The target was the probable prefoldin subunit 2 of Schizosaccharomyces pombe.

Target sequence: MAEQPSRQQILQTQYNSYKSRLQQIAQKIVDLETDADEHKLVMDTLNSMDNNRRCFRMIHGVLVERTVGTVVPILKTTQEGIQTAMNGLLDQYKQLEAEFQKFQKDNKIQVVRQ

Starting minibinder: GRDAVLIMYVRASTEAEALRLAYERSAEARKYVNAPDKDLLIEGLRRKARGEESPNYAVSAKALERDGRWLVIIDMIRRPHQ

Co-folded model of the target and the binder:
């Protein structure tokens, strides 16, 4: 019972693809914002401490010793990387959103459900 | 011994549960790397998990929730006369 896809079904598939891709990018941005908040909490807590203080991290049931002085610069570098990644994803989101709007306008698209 | 801060994630429904689990799991860690005073740290964590205070470490914590997972930071300050 296979049916040939109609033009409307083809356009609906493309519409759903745009929506899914936009949602995936948005979710990655939210995840990165949460990671940035966590890094900020750790850095804010550690910044007032002596650099020689022991800092243990739990990794697979093992507490691995570092110092505050070695952890804080790593967290700062990681947070900068998170910001760069978020900026790149925001640009990708804006570009894809513009493509989606053009697709909808060119094809007079409205939401279609089966 | 000396002061320490411990950082980990736990899953919990409330902040209070998250803190208790973090204390317990830290005390039950398979290994403490480079911690010659680990027995004092473990006793402090076990006492705090039970709602008690350690004579050796002042133990406190803070947490940030992320979708049912908690980042927990445990602060362990060596008490005087140790």
């Amino acid at each position: 019972m296979a049916e040939q896809p109609s033009r409307q079904q083809i356009l609906q598939t493309q519409y759903n693809s745009y929506k899914s891709r936009l949602q995936q990018i948005a979710q990655k941005i939210v995840d990165l914002e949460t990671d940035a908040d966590e890094h900020k909490l750790v850095m804010d807590t550690l910044n007032s401490m002596d650099n020689n203080r022991r800092c243990f991290r739990m990794i697979h049931g093992v507490l691995v010793e570092r110092t505050v002085g070695t952890v804080v610069p790593i967290l700062k570098t990681t947070q900068e990387g998170i910001q760069t990644a978020m900026n790149g994803l925001l640009d990708q989101y804006k570009q894809l959103e513009a493509e989606f709007q053009k697709f909808q306008k060119d094809n007079k698209i409205q939401v279609v459900r089966q | 011994g000396r002061d320490a801060v411990l950082i980990m994630y736990v899953r919990a429904s409330t902040e209070a549960e998250a803190l208790r689990l973090a204390y317990e799991r830290s005390a039950e860690a398979r290994k403490y790397v480079n911690a010659p005073d680990k027995d004092l740290l473990i006793e402090g964590l076990r006492r705090k998990a039970r709602g008690e205070e350690s004579p050796n470490y002042a133990v406190s914590a803070k947490a940030l929730e992320r979708d049912g997972r908690w980042l927990v930071i445990i602060d362990m300050i060596r008490r005087p006369h140790q």

Every structure and binding outcome here was computed, not measured.

## Variant 1: I7V, V33I, A35Q

Together, I7V, V33I and A35Q were predicted to impair binding slightly. On the binder's first strand, the smaller V7 kept its backbone hydrogen bonds to target F56 and M58 but lost contact with C55. In a binder loop, Q35 gained hydrogen bonds to target R54 and E65, while I33 traded a backbone bond to target L63 for nonpolar contacts. The losses may have outweighed the gains, and the starting design remained the baseline.

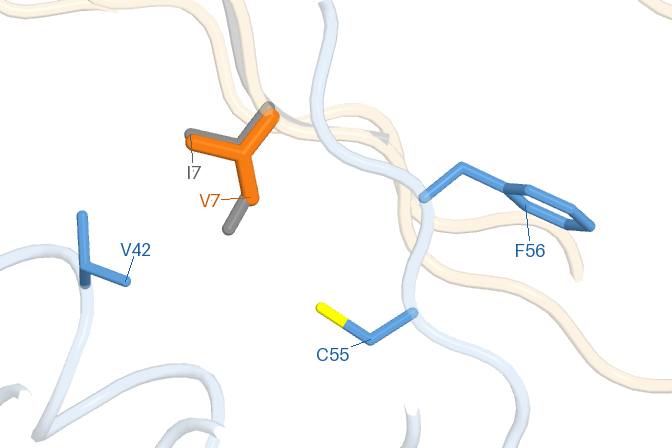
I7V near target V42, C55 and F56, with the old side chain gray, the new one orange and target residues blue. In every panel, a dashed line is a polar contact in that particular model; a bond that most other predictions lack is treated as absent in the text.

## Variant 2: R2E

R2E left predicted binding about the same and was not kept. Near the binder's N-terminus, glutamate gave up arginine's salt bridge to target E65, but also removed a positive charge beside target R54. Those effects may have cancelled.

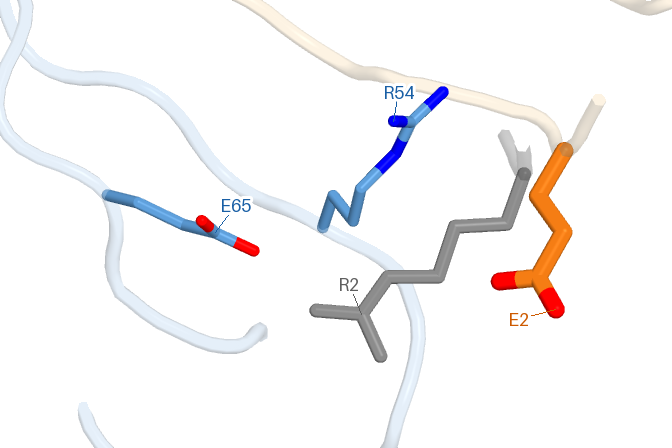
R2E beside target R54 and E65.

## Variant 3: K31Q, Y32H, L64R

K31Q, Y32H and L64R made a better predicted binder, which became the baseline. In the binder's first helix, positions 31 and 32 let go of target V62 and L63. On its second strand, R64 touched target L41 but lost leucine's contacts with D37 and E38. These losses do not explain the improvement, although new contacts elsewhere, from binder I7 to target L46 and binder A29 to target M58, may have helped. Binder R30 also now sat near target R54.

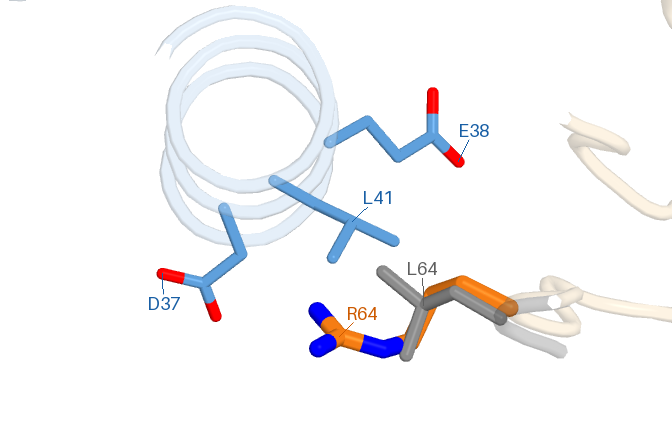
L64R with target D37, E38 and L41.

## Variant 4: R2N, M8I, Y9T, S26N

The combination of R2N, M8I, Y9T and S26N was predicted to be slightly damaging and was dropped. Binder N2 and I8 preserved contacts with target R54 and M58 respectively, and helix position 26 stayed at the fringe of the interface. The clearest local loss was on the first strand, where threonine, probably too short, lacked tyrosine's hydrogen bond to target E38.

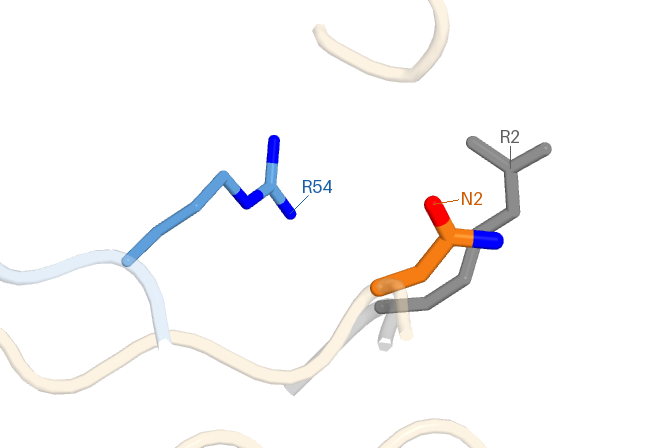
R2N next to target R54.

## Variant 5: R30Y, L71N, I73Y, D75L

R30Y, L71N, I73Y and D75L were predicted to impair binding severely, so the baseline stood. The binder could not be placed reliably, leaving its new contacts unknown. Previously, its helix residue R30 had rested against target F56 and L63. On its third strand, L71 and I73 had covered a largely nonpolar patch around target L41, V42 and T45, while D75 paired with target R53. Adding polarity and bulk over that patch while removing a salt bridge plausibly disrupted the fit.

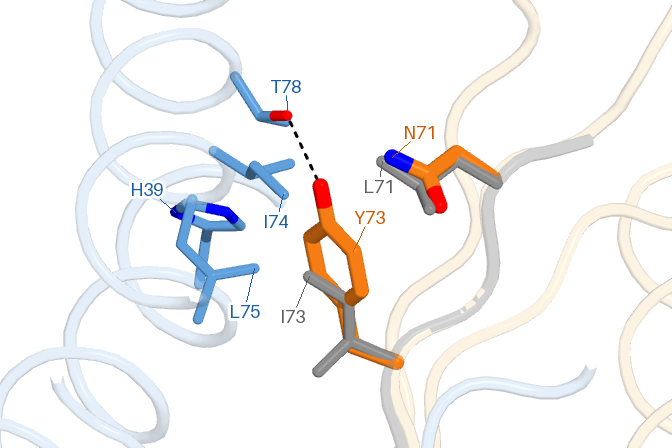
I73Y and L71N with target H39, I74, L75 and T78, the old binder overlaid on the new pose.

## Variant 6: K62T, R66M, I73H, D75Q

With K62T, R66M, I73H and D75Q, the design was a far poorer predicted binder and was discarded. No dependable bound arrangement emerged. In the baseline, these second- and third-strand residues had supplied a hydrogen bond to target T45, salt bridges to target D35 and R53, and nonpolar cover for target L41 and V42. The lost charges, the more polar residue at 73, or both could have been responsible.

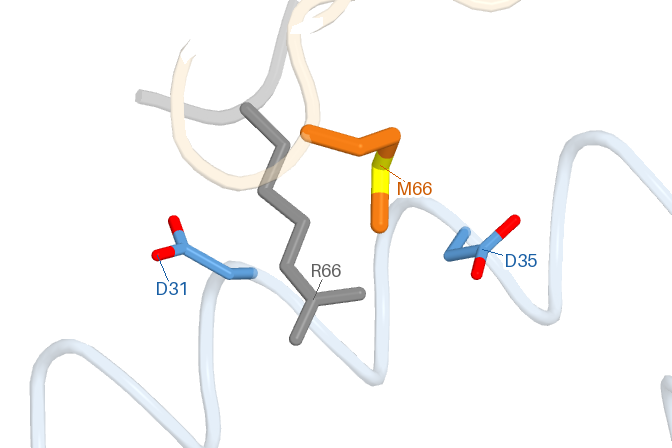
R66M with target D31 and D35, the old binder overlaid on the new pose.

## Variant 7: L6W, I7V, D37W, I73Q

L6W, I7V, D37W and I73Q were predicted to be highly damaging, and none was carried forward. The modelled placement was again too uncertain to interpret. Binder L6 and I7 had lain against hydrophobic target residues, and the binder's loop residue D37 had formed a salt bridge with target R54. Like variants 5 and 6, this one replaced I73 with something more polar. That suggests the target helix favors an aliphatic partner there, though I73 was never changed alone.

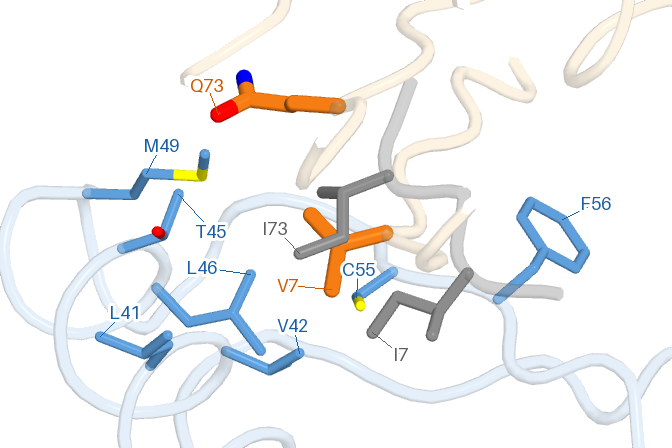
I7V and I73Q among target L41, V42, T45, L46, M49, C55 and F56.

## Variant 8: R30M

On its own, R30M was predicted to improve binding, and it entered the baseline. Arginine had leaned from the binder's helix onto target F56 and L63 while holding its positive charge near target R54. Methionine, flexible and uncharged, kept the nonpolar contacts and probably relieved the repulsion. Binder V33 also settled against target F56 and L63.

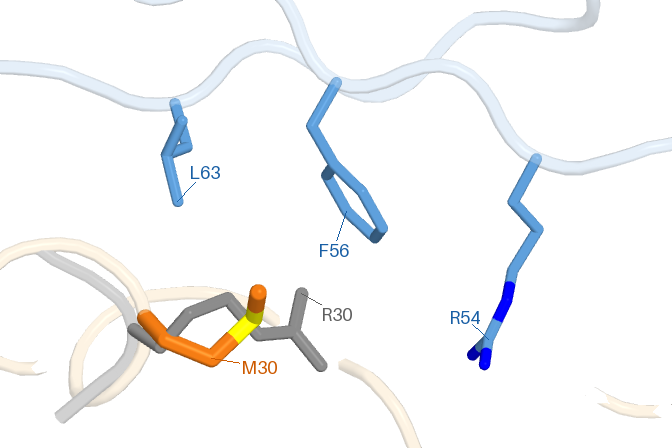
R30M with target R54, F56 and L63.

## Variant 9: L6I, E15K, R64L

Predicted binding hardly moved with L6I, E15K and R64L, so the baseline stayed. On the binder's first strand, I6 retained contact with target F56 but not L63, while the restored L64 touched target E38 as well as L41. Helix position 15 made no lasting contact with either charge. The small gains and losses may have balanced.

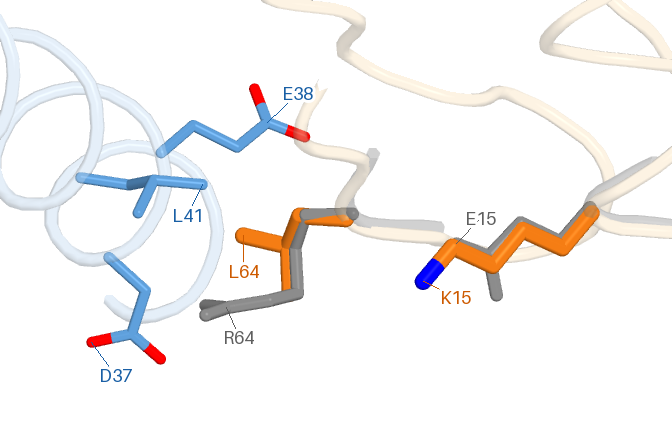
R64L and E15K, shown with target D37, E38 and L41.

## Variant 10: L6I, Y9H, A63T, R64L

L6I, Y9H, A63T and R64L were predicted to be advantageous, and all joined the baseline. Binder H9 kept the hydrogen bond to target E38 and also nestled against it. On the second strand, T63 only grazed target L41, and L64 lay against target D37 and E38. Binder I6 again touched target F56.

Since L6I and R64L also appeared in variant 9, the difference points toward Y9H, A63T or the absence of E15K. A snugger fit of the compact histidine ring is a plausible explanation, but it was not isolated.

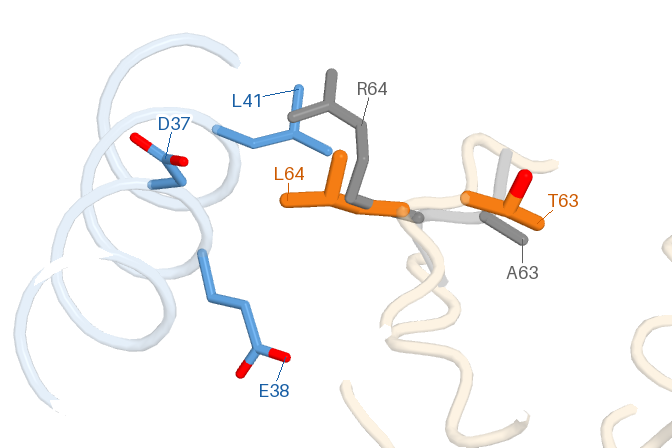
R64L and A63T near target D37, E38 and L41.

## Variant 11: A4P, K62Q, L64F, L71V

A4P, K62Q, L64F and L71V were predicted to be tolerated, with no clear gain, and were not adopted. On the first strand, P4 preserved alanine's contacts with target R53 and F56. Binder Q62 still hydrogen-bonded to target T45, suggesting that this bond needed no charge. The larger F64 touched target L41 instead of D37, and the smaller V71 lost target V42.

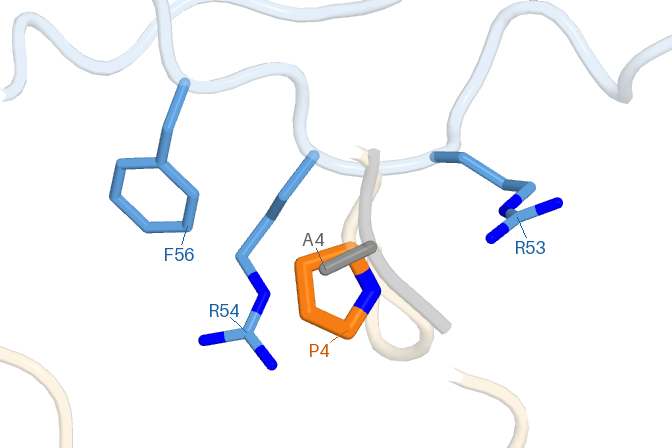
A4P beside target R53, R54 and F56.

## Variant 12: R2S, H9T, V33I

R2S, H9T and V33I gave a comparable predicted binder, leaving the baseline unchanged. Binder S2 kept the backbone hydrogen bond to target R54 without bringing a like charge close. Binder T9 lost contact with target E38, and I33 touched target F56 but no longer L63. Reduced repulsion may have offset those losses, but the link from position 9 was evidently dispensable here.

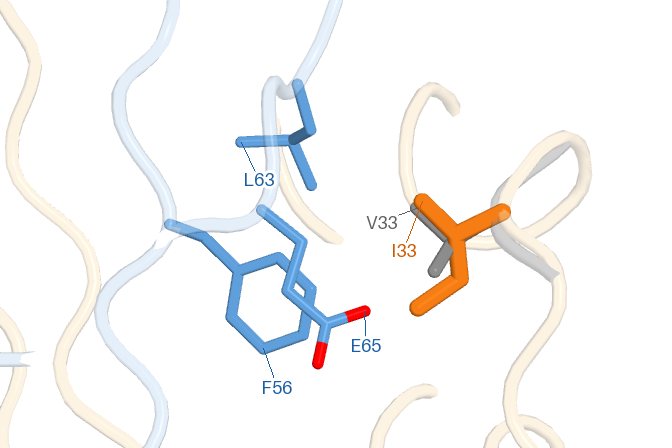
V33I with target F56, L63 and E65.

## Variant 13: I6W

I6W was predicted to be neutral and was not retained. From the first strand, tryptophan reached target L63 in addition to F56. The site apparently had room for a large ring but gained little from it, which suggests that W6 alone did not account for variant 7.

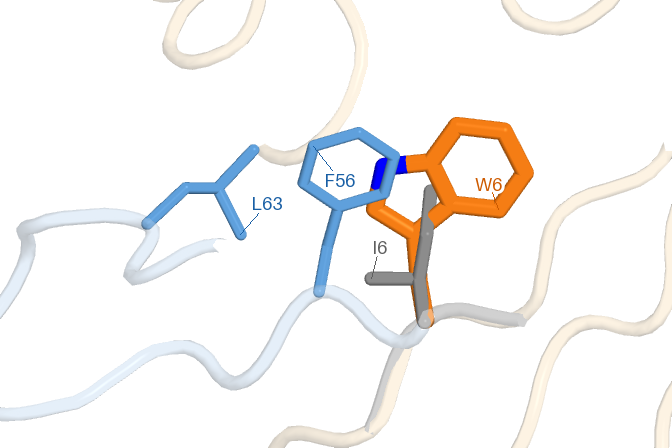
I6W against target F56 and L63.

## Variant 14: M30R

The reversal M30R had little effect on predicted binding, and the baseline kept methionine. Arginine still contacted target F56 and L63, although binder V33 lost both. This time, its charge was not seen close to target R54. Methionine's earlier advantage may therefore have depended on where the surrounding sequence placed that charge.

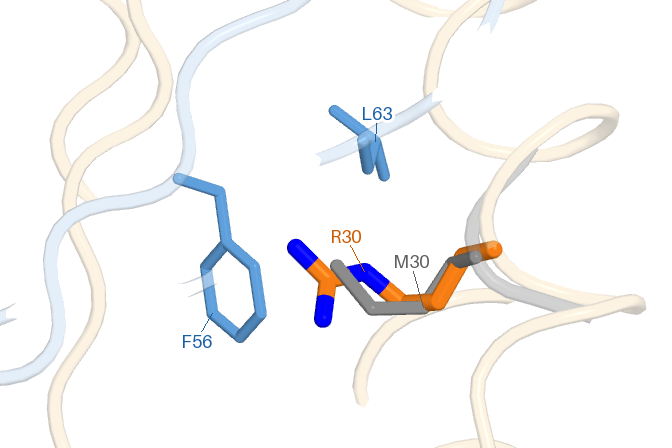
M30R with target F56 and L63.

## What the predictions favor

The best design was variant 10, a far better predicted binder than the start, with a confidently modelled interface. It carried L6I, Y9H, R30M, K31Q, Y32H and A63T, with position 64 back at leucine.

Final sequence: GRDAVIIMHVRASTEAEALRLAYERSAEAMQHVNAPDKDLLIEGLRRKARGEESPNYAVSAKTLERDGRWLVIIDMIRRPHQ

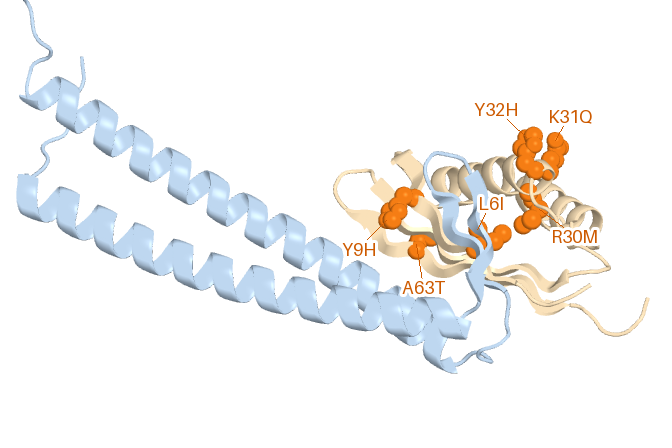
The whole final complex, with the target pale blue, the binder pale orange and side chains that differ from the start as orange spheres.

The predictions favor a binder whose first strand pairs with the target's backbone at R54, F56 and M58, using hydrophobic residues such as V5 and I7. Nonpolar side chains at binder positions 6, 30 and 33 suit the surface around target F56 and L63. Extra bulk at 6 adds little, and a positive charge at 30 seems best kept away from target R54.

Against the target helix, they favor aliphatic residues at binder positions 71 and 73, with a hydrogen-bonding ring at 9 as a possibly helpful partner for target E38. Acidic binder residues D37 and D75 complement target R54 and R53 respectively. Above all, the predictions argue against making position 73 more polar while removing those salt bridges: every severe loss combined a change at I73 with the loss of one of these acids.